User: How does a binder grip a surface where greasy side chains lie among charged and polar ones? My target is a response regulatory domain-containing protein from Bacteroidota, and my binder is a nanobody, numbered sequentially along its chain.

Target: MKKGKVILIVDDNLNFVDRMISLLEEEANISHTVVATDFEEAKIQLNLENPDVVLLDINLPGKNGIEILKHIREKNYQCEVIMITNHFDEYYRQQCFDLGAKHFIDKSNDFGKVPSIIRESAVAN

Starting nanobody: QVQLQESGGGLVQAGGSLRLSCAASGNIYALRLMGWYRQAPGKEREFVAAINRPGNTEYADSVKGRFTISRDNAKNTVYLQMNSLKPEDTAVYYCASLARAYWGQGTQVTVSS

Modelled complex:
């Protein structure tokens, strides 16, 4: 049996995080989720859990989510990054794709699409 | 619903040792990644050490080589062995579930010069 995917959620809105965890707990292809609320916590999780998928918000305290995306690219982590944010404009969208994000989705309108995106992720754990 | 209870803090002379314990309860996912943070007066809470369920560890540079994190999965207990303590290690130490961004109430460690 193939081991499920490890998901890192990077977001400082803990109510949103709780909703996302509840949504993802129904997915048989997910091993577990871990949470980071800022840049430093995200680095710890990337190193310890080697997540397959990172759900990444742009608006974070301190260094924002684009800085985390840069870090992932710079360190060559083997994970798929899904930007999920209310900062949905073309400038941020293009910047994130240029930095290697795989998806850029609207936090309010596309919340329910996250499980299907994860199921179709090519990254093996 | 994660419950974390720290113990083992106290006063110790520089160069001494302390062992902190964290009794934890919660679902298996909440307890997969556990660790310790600390906060000195007037400073931000900072990462100290983390351990996942298989036993892989990460340490802050300031404590690497002096502190050892471990866990007993049967007891759901996480330990922090702190050796070669320095006055700058003085802080409140918080047990944490990093899988859920959750912290305990903390235990005071004071290292006298």
């Amino acid at each position: 049996m193939k081991k499920g995917k490890v998901i890192l959620i990077v977001d400082d809105n803990l109510n949103f995080v709780d909703r996302m965890i509840s949504l993802l707990e129904e997915e048989a292809n997910i091993s577990h989720t871990v949470v980071a609320t800022d840049f430093e916590e995200a680095k710890i999780q990337l190193n310890l859990e080697n997540p397959d998928v990172v759900l990444l918000d742009i608006n974070l305290p301190g260094k924002n989510g684009i800085e985390i995306l840069k870090h992932i690219r710079e360190k060559n982590y083997q994970c798929e990054v899904i930007m999920i944010t209310n900062h949905f404009d073309e400038y941020y969208r293009q910047q994130c794709f240029d930095l290697g994000a795989k998806h850029f989705i609207d936090k309010s309108n596309d919340f329910g699409k996250v499980p299907s995106i994860i199921r179709e992720s090519a990254v093996a754990n | 619903q994660v419950q974390l209870q720290e113990s083992g803090g106290g006063l110790v002379q520089a160069g001494g040792s302390l062992r902190l314990s964290c009794a934890a309860s919660g679902n298996i996912y909440a307890l997969r990644l556990m660790g310790w943070y600390r906060q000195a007066p007037g400073k931000e809470r900072e990462f100290v050490a983390a351990i996942n369920r298989p036993g892989n560890t990460e340490y802050a540079d300031s404590v690497k080589g002096r502190f050892t994190i471990s866990r007993d999965n049967a007891k759901n207990t996480v330990y922090l062995q702190m050796n070669s303590l320095k006055p700058e290690d003085t802080a409140v130490y918080y047990c944490a579930s990093l899988a859920r961004a959750y912290w305990g109430q903390g235990t005071q460690v004071t290292v006298s010069s």

Reply: It has to cover the hydrophobic groups while leaving the polar ones partners or access to water. This site spans helices and strands, mixing leucines, isoleucines and valines with acidic residues. All the complexes here are computer models, and every outcome is a prediction drawn from them.

User: In CDR3, the binder's Leu98 hydrogen-bonds through its backbone to target Gln45. Would ordering Leu98Phe give me a better predicted binder?

Reply: No, an equivalent one, so the starting design remains the current lead. The ring rests against target Ile44 and the Gln45 bond disappears, perhaps an even trade.

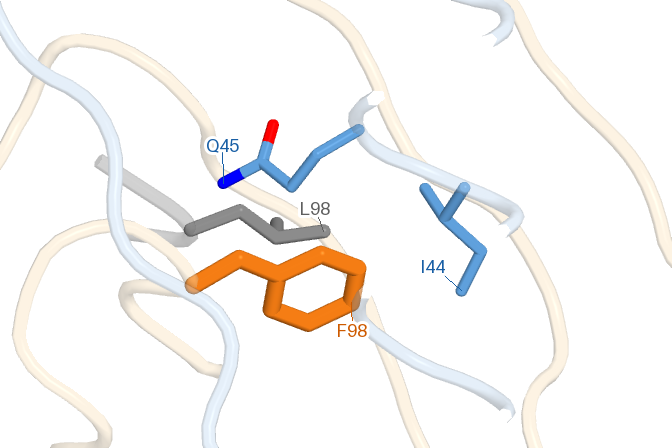
Leu98Phe beside target Ile44 and Gln45, with the old side chain gray, the new one orange and target residues blue. Only one of the repeated predictions is pictured each time, with dashes for its possible hydrogen bonds; the text follows the consensus of the predictions, so the two can differ.

User: Binder Tyr29 and Arg32 in CDR1 lie against target His32, which the arginine also hydrogen-bonds. Glu58 in CDR2 touches target Asn47 and Leu48. Is Tyr29Trp + Arg32Phe + Glu58Lys harmful or helpful in the model?

Reply: Harmful, by the prediction. The candidate has no reliable placement on the target. Phenylalanine cannot supply arginine's hydrogen bond, but the added bulk or the charge reversal could also be responsible.

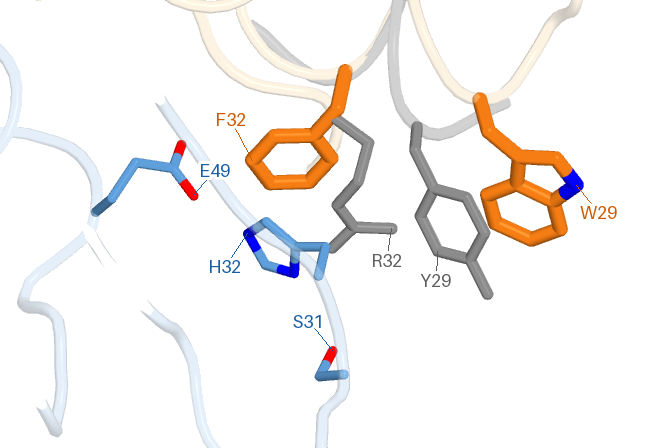
Tyr29Trp and Arg32Phe, overlaid on the earlier pose, near target Ser31, His32 and Glu49.

User: Binder Arg100 in CDR3 leans on target Ile21 and hydrogen-bonds to the backbone of target Thr33. Is Arg100Ser likely to gain or lose affinity?

Reply: It is predicted to lose affinity, and its docking is uncertain. Serine is probably too short to replace arginine's combination of a packing stem and a charged, hydrogen-bonding tip.

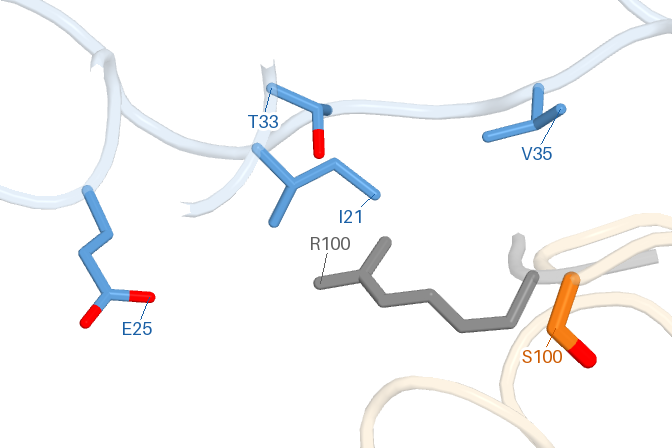
Arg100Ser with target Ile21, Glu25, Thr33 and Val35.

User: Besides Arg32 on target His32, the binder has Leu33 against target Gln45 and, in CDR2, Asn56 grazing target Leu48. Is Arg32Ile + Leu33Tyr + Asn56Thr predicted to bind more strongly?

Reply: No, more weakly, and no dependable pose emerges. Losing the polar group at binder position 32 or crowding position 33 might explain it, but the mutations cannot be separated.

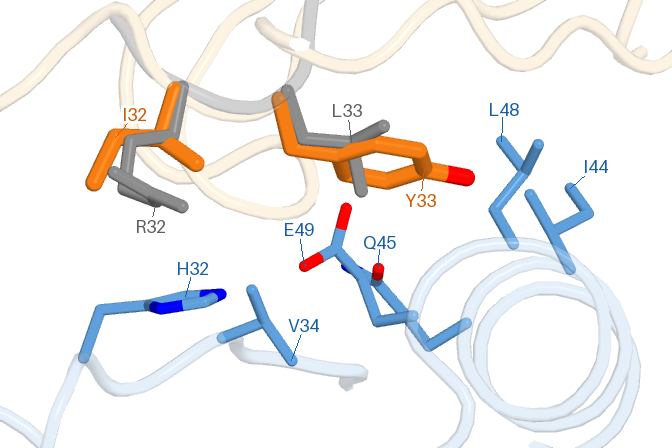
Leu33Tyr and Arg32Ile, superimposed on the earlier pose, near target His32, Val34, Gln45 and Glu49.

User: In CDR2, binder Ala50 just reaches target Leu48, and Asn52 hydrogen-bonds to that leucine's backbone. With Tyr29 on target His32 changed too, does Tyr29Leu + Ala50Phe + Asn52Tyr improve or worsen predicted binding?

Reply: It worsens it, and the model cannot settle on an arrangement. Aromatic rings may overfill the space by the target's helix, though that is only a guess.

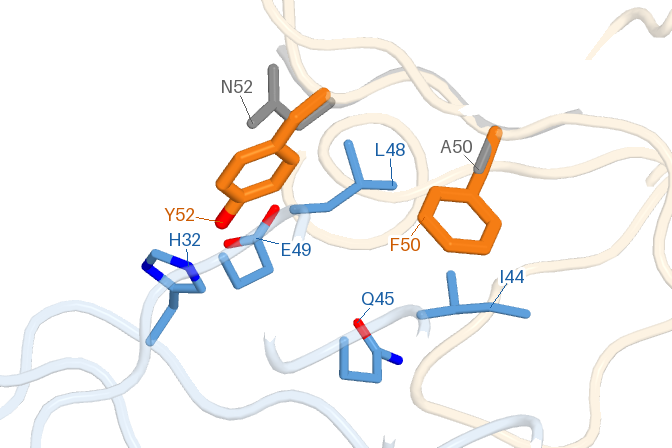
Asn52Tyr and Ala50Phe, placed on the earlier pose, near target Ile44, Leu48 and Glu49.

User: Would Tyr29Phe + Arg32Lys + Leu33Val give me a better predicted binder? These are the CDR1 residues meeting target His32 and Gln45.

Reply: Yes, a better one, and it becomes the current lead. The nanobody shifts. Its Lys32 hydrogen-bonds to the backbone of target Thr33, its Val33 brushes target Gln45, Leu48 and Glu49, and its Phe29 has no consistent partner. Binder Ala99 now packs against target Val35, and Arg100 forms a salt bridge with target Asp18. The trimmed loop may let CDR3 seat better, though no single mutation can claim the credit.

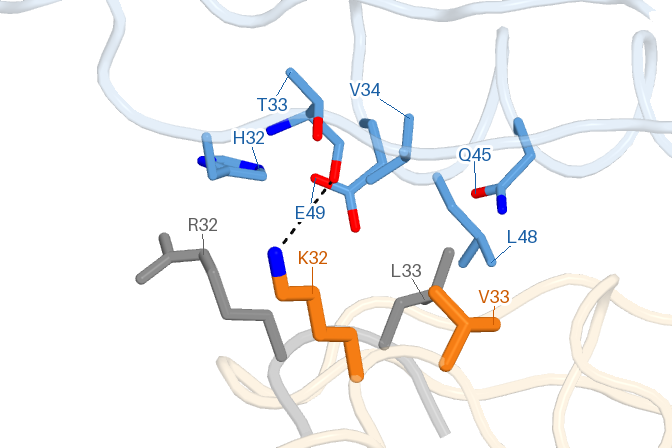
Leu33Val and Arg32Lys with target His32, Thr33, Val34 and Glu49.

User: Given that binder Ala99 sits against target Val35, is Ala99Val harmful or helpful?

Reply: Neither; the prediction is roughly neutral, so the current lead stays. The pose moves, leaving the valine only skimming target Ile21 and the Thr33 to Val35 strand. CDR1 gains packing on target His32, Val34 and Glu49, but hydrogen bonds to target Thr33 and Asn47 go, as does binder Leu98's contact with target Ile44. These changes seem to cancel.

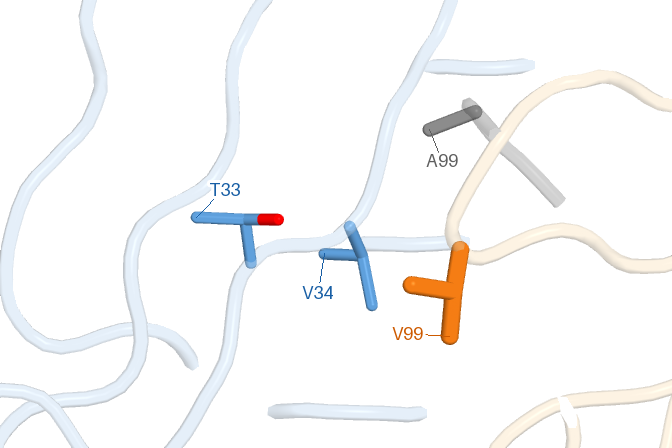
Ala99Val by target Thr33 and Val34, with the old binder overlaid on the new pose.

User: Binder Ala50 lightly touches target Ile44 and Leu48, while Ala101 in CDR3 has no regular contact. Is Ala50Pro + Ala101Leu likely to gain or lose affinity?

Reply: It is predicted to gain, and this candidate is now the current lead. Pro50 nestles against target Ile44 and Leu48, and Leu101 covers target Leu14 and Val35. The pose shifts again, bringing binder Phe29 onto target Ile21, Glu25 and His32, while binder Lys32 lets go of target Thr33 and Glu58 leaves target Asn47. Burying more hydrophobic surface probably outweighs those losses.

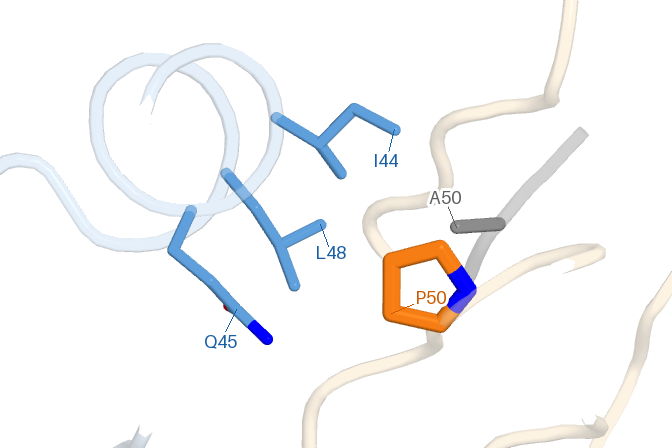
Ala50Pro beside target Ile44, Gln45 and Leu48.

User: Binder Val33 now rests on target Val34 and Glu49. Is Val33Gly predicted to bind more strongly?

Reply: No, far more weakly. Glycine makes no lasting contact, and binder Phe29 also loses its hold on target Ile21, Glu25 and His32. Valine's compact, branched shape may both fit here and steady CDR1.

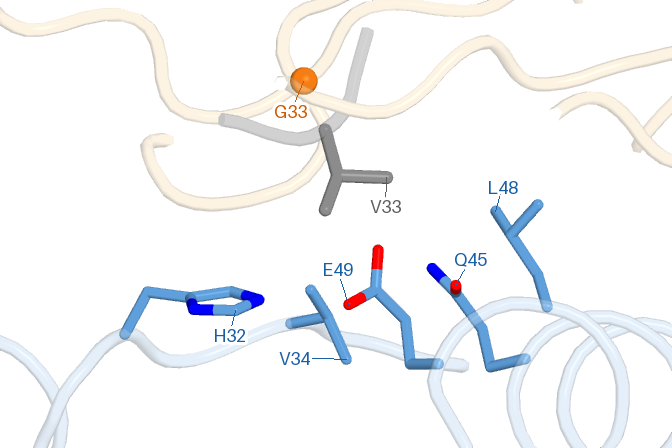
Val33Gly with target His32, Val34, Leu48 and Glu49.

User: Binder Lys32 hydrogen-bonds to target Ser31 and touches target His32, Val33 sits on target Val34 and Glu49, and Leu98 pairs backbones with target Val35. Does Lys32Ile + Val33Asn + Leu98Ile improve or worsen predicted binding?

Reply: It worsens it greatly, leaving no credible pose. Swapping polar and hydrophobic character within CDR1 may mismatch the surface, though Ile98 could contribute too.

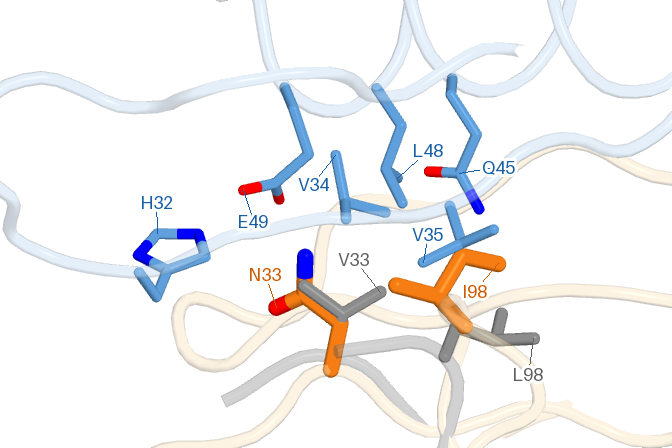
Val33Asn and Leu98Ile, overlaid on the earlier pose, near target Val34, Val35 and Glu49.

User: Binder Arg100 forms salt bridges with target Asp18 and Glu25 and lies along target Ile21, while Lys32 meets target Ser31 and His32. Would Lys32Asn + Arg100Glu give me a better predicted binder?

Reply: No, a much worse one. Asn32 only grazes target Val35 and Glu41, and Glu100 finds no stable partner, although binder Glu58 regains its hydrogen bond to target Asn47. Repulsion from the acidic helix is a plausible cause, in line with Arg100Ser, but Lys32Asn may share the blame.

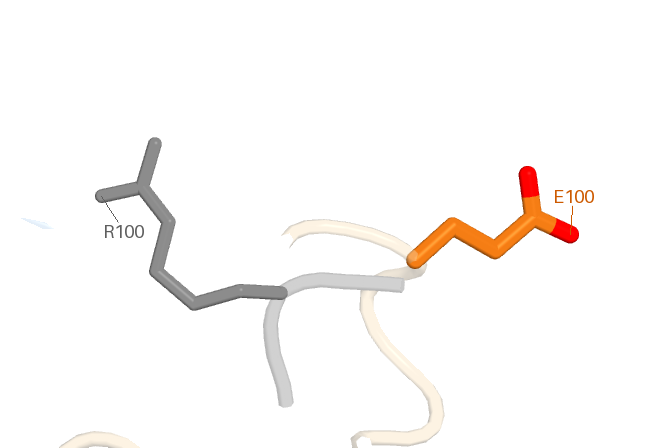
Arg100Glu, with the old binder overlaid on the new pose and no target residue near enough to draw.

User: Binder Ala99 now hydrogen-bonds through its backbone to target Thr33. Is Ala99Ser harmful or helpful?

Reply: It is predicted to be helpful, and it joins the current lead. Serine keeps that bond, and its hydroxyl adds another to the backbone of target Thr33. A small polar group likely satisfies the strand's edge in a way alanine and valine cannot.

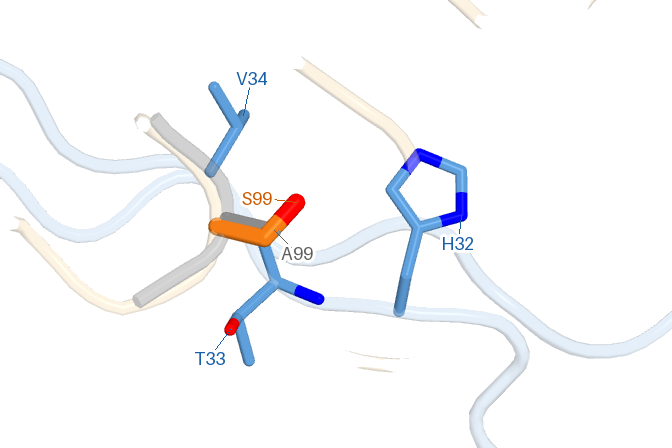
Ala99Ser beside target His32, Thr33 and Val34.

User: Binder Leu101 covers target Leu14 and Val35. Is Leu101Val likely to gain or lose affinity?

Reply: A large loss is predicted. Valine scarcely reaches target Leu14, and binder Ser99 loses its side-chain bond to target Thr33. Leucine's length and shape probably fill this patch and help position the loop.

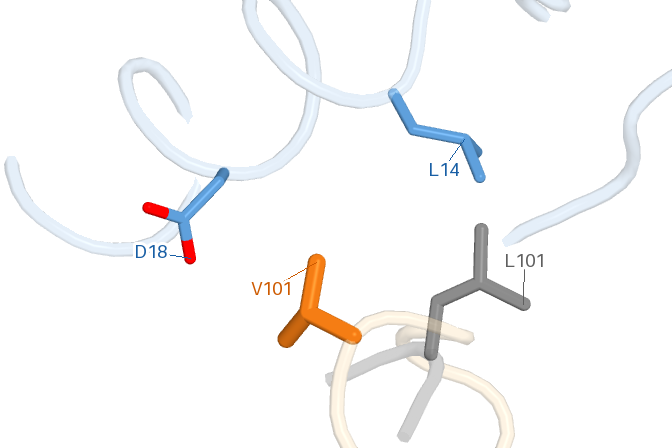
Leu101Val near target Leu14 and Asp18, with the old binder overlaid on the new pose.

User: Binder Phe29 contacts target Ile21, Glu25, His32 and Thr33, Val33 meets target Val34 and Glu49, and Leu101 meets target Leu14 and Val35. Is Phe29Tyr + Val33Leu + Leu101Gln predicted to bind more strongly?

Reply: No, much more weakly, with no trustworthy docking. A polar glutamine seems ill suited to a greasy patch, but either CDR1 mutation might also matter.

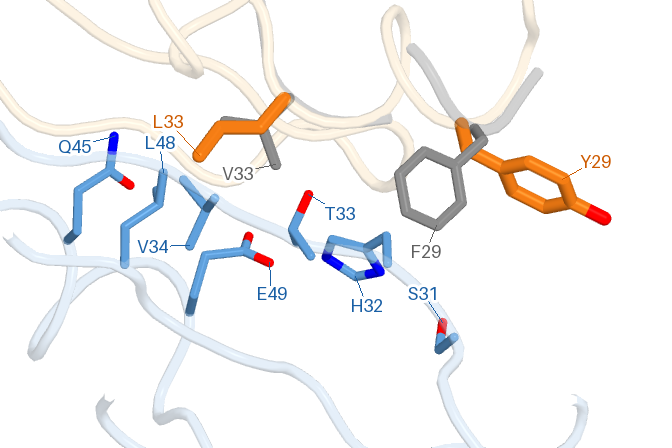
Phe29Tyr and Val33Leu, placed on the earlier pose, near target His32, Thr33, Val34 and Glu49.

User: Does Val33Leu alone, at the binder's contact with target Val34 and Glu49, improve or worsen predicted binding?

Reply: It worsens it sharply. Leucine keeps valine's partners, and the only contact lost is binder Glu58 on target Leu48, which hardly explains so large a drop. Together with the glycine result, it suggests that this pose needs a closely matched size.

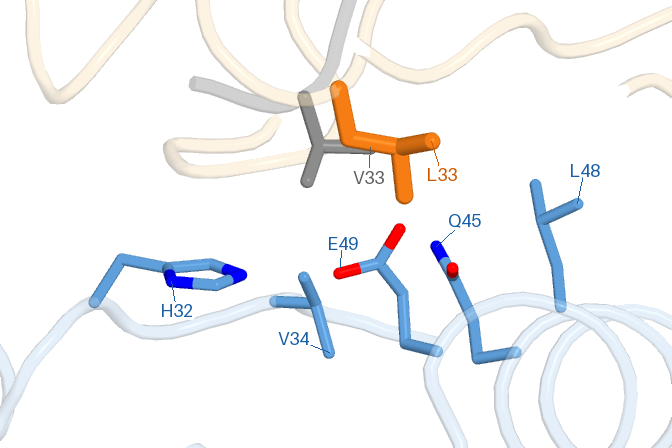
Val33Leu with target Val34, Gln45, Leu48 and Glu49.

User: Binder Pro50 sits on target Ile44 and Leu48, Leu98 pairs backbones with target Val35, and Leu101 covers target Leu14 and Val35. Would Pro50Leu + Leu98Phe + Leu101Thr give me a better predicted binder?

Reply: No, a far worse one, whose position on the target is unresolved. Leu98Phe was neutral in the starting design, but the pose has since moved. Threonine may underfill the Leu101 site as valine seems to, and Leu50 may crowd the target's helix.

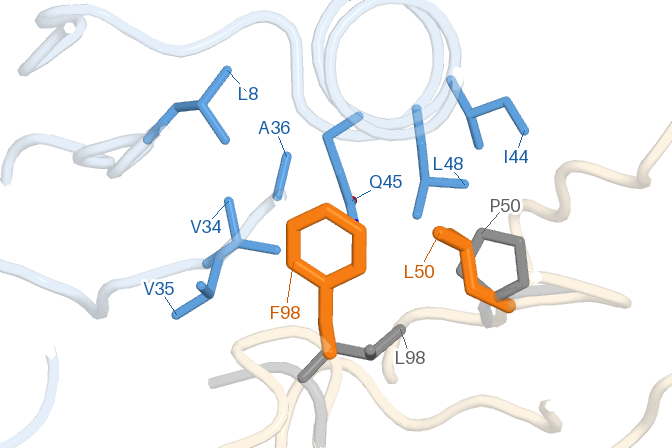
Leu98Phe and Pro50Leu, superimposed on the earlier pose, near target Val35, Ile44, Gln45 and Leu48.

User: Is Leu101Ile, at that same contact with target Leu14 and Val35, harmful or helpful?

Reply: Harmful in the prediction, though less so than valine. Isoleucine retains the same partners, so the contacts do not explain the loss. Branching next to the backbone, which valine and threonine share, may suit this spot poorly.

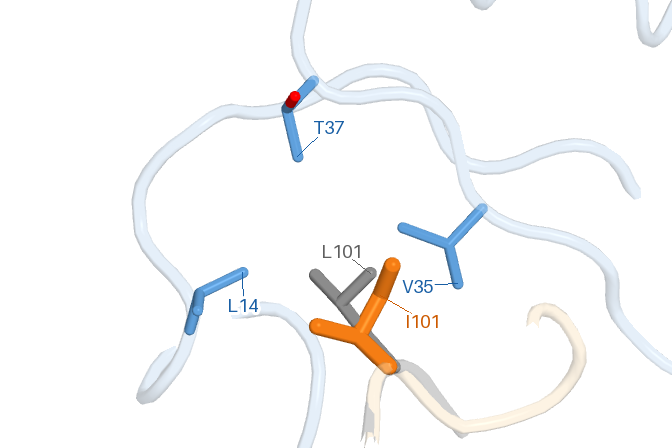
Leu101Ile beside target Leu14, Val35 and Thr37.

User: Which design comes out best, and what does this target want?

Reply: The best carries Tyr29Phe + Arg32Lys + Leu33Val + Ala50Pro + Ala99Ser + Ala101Leu. It is predicted to bind far better than the start, with a confidently modelled interface.

Final nanobody: QVQLQESGGGLVQAGGSLRLSCAASGNIFALKVMGWYRQAPGKEREFVAPINRPGNTEYADSVKGRFTISRDNAKNTVYLQMNSLKPEDTAVYYCASLSRLYWGQGTQVTVSS

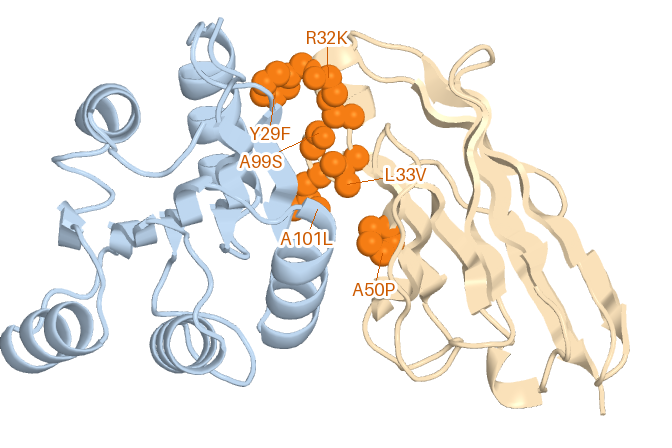
The whole final complex, with the target pale blue, the binder pale orange and side chains that differ from the start as orange spheres.

The predictions favor a CDR3 that follows the target's strand, with Leu98 pairing backbones with target Val35 and a small hydroxyl at position 99 bonding to target Thr33. Binder position 100 suits arginine, which bridges target Asp18 and Glu25, hydrogen-bonds to target Ser22 and lies on target Ile21. Position 101 suits leucine, over target Leu14 and Val35.

In CDR1, the models favor valine at 33 against target Val34 and Glu49, with Phe29 and Lys32 around target His32. Compact Pro50 joins Glu58 in covering target Ile44 and Leu48, supported by framework Phe47. Binder Tyr37 and Asn52 hydrogen-bond to target Glu41 and Glu49, respectively.

The predictions argue against removing the positive charge at binder position 100, shortening or reshaping Leu101, and shrinking or enlarging Val33. Bulky residues at 50 and hydrophobic ones at 32 also look unfavorable, though they appear only alongside other mutations.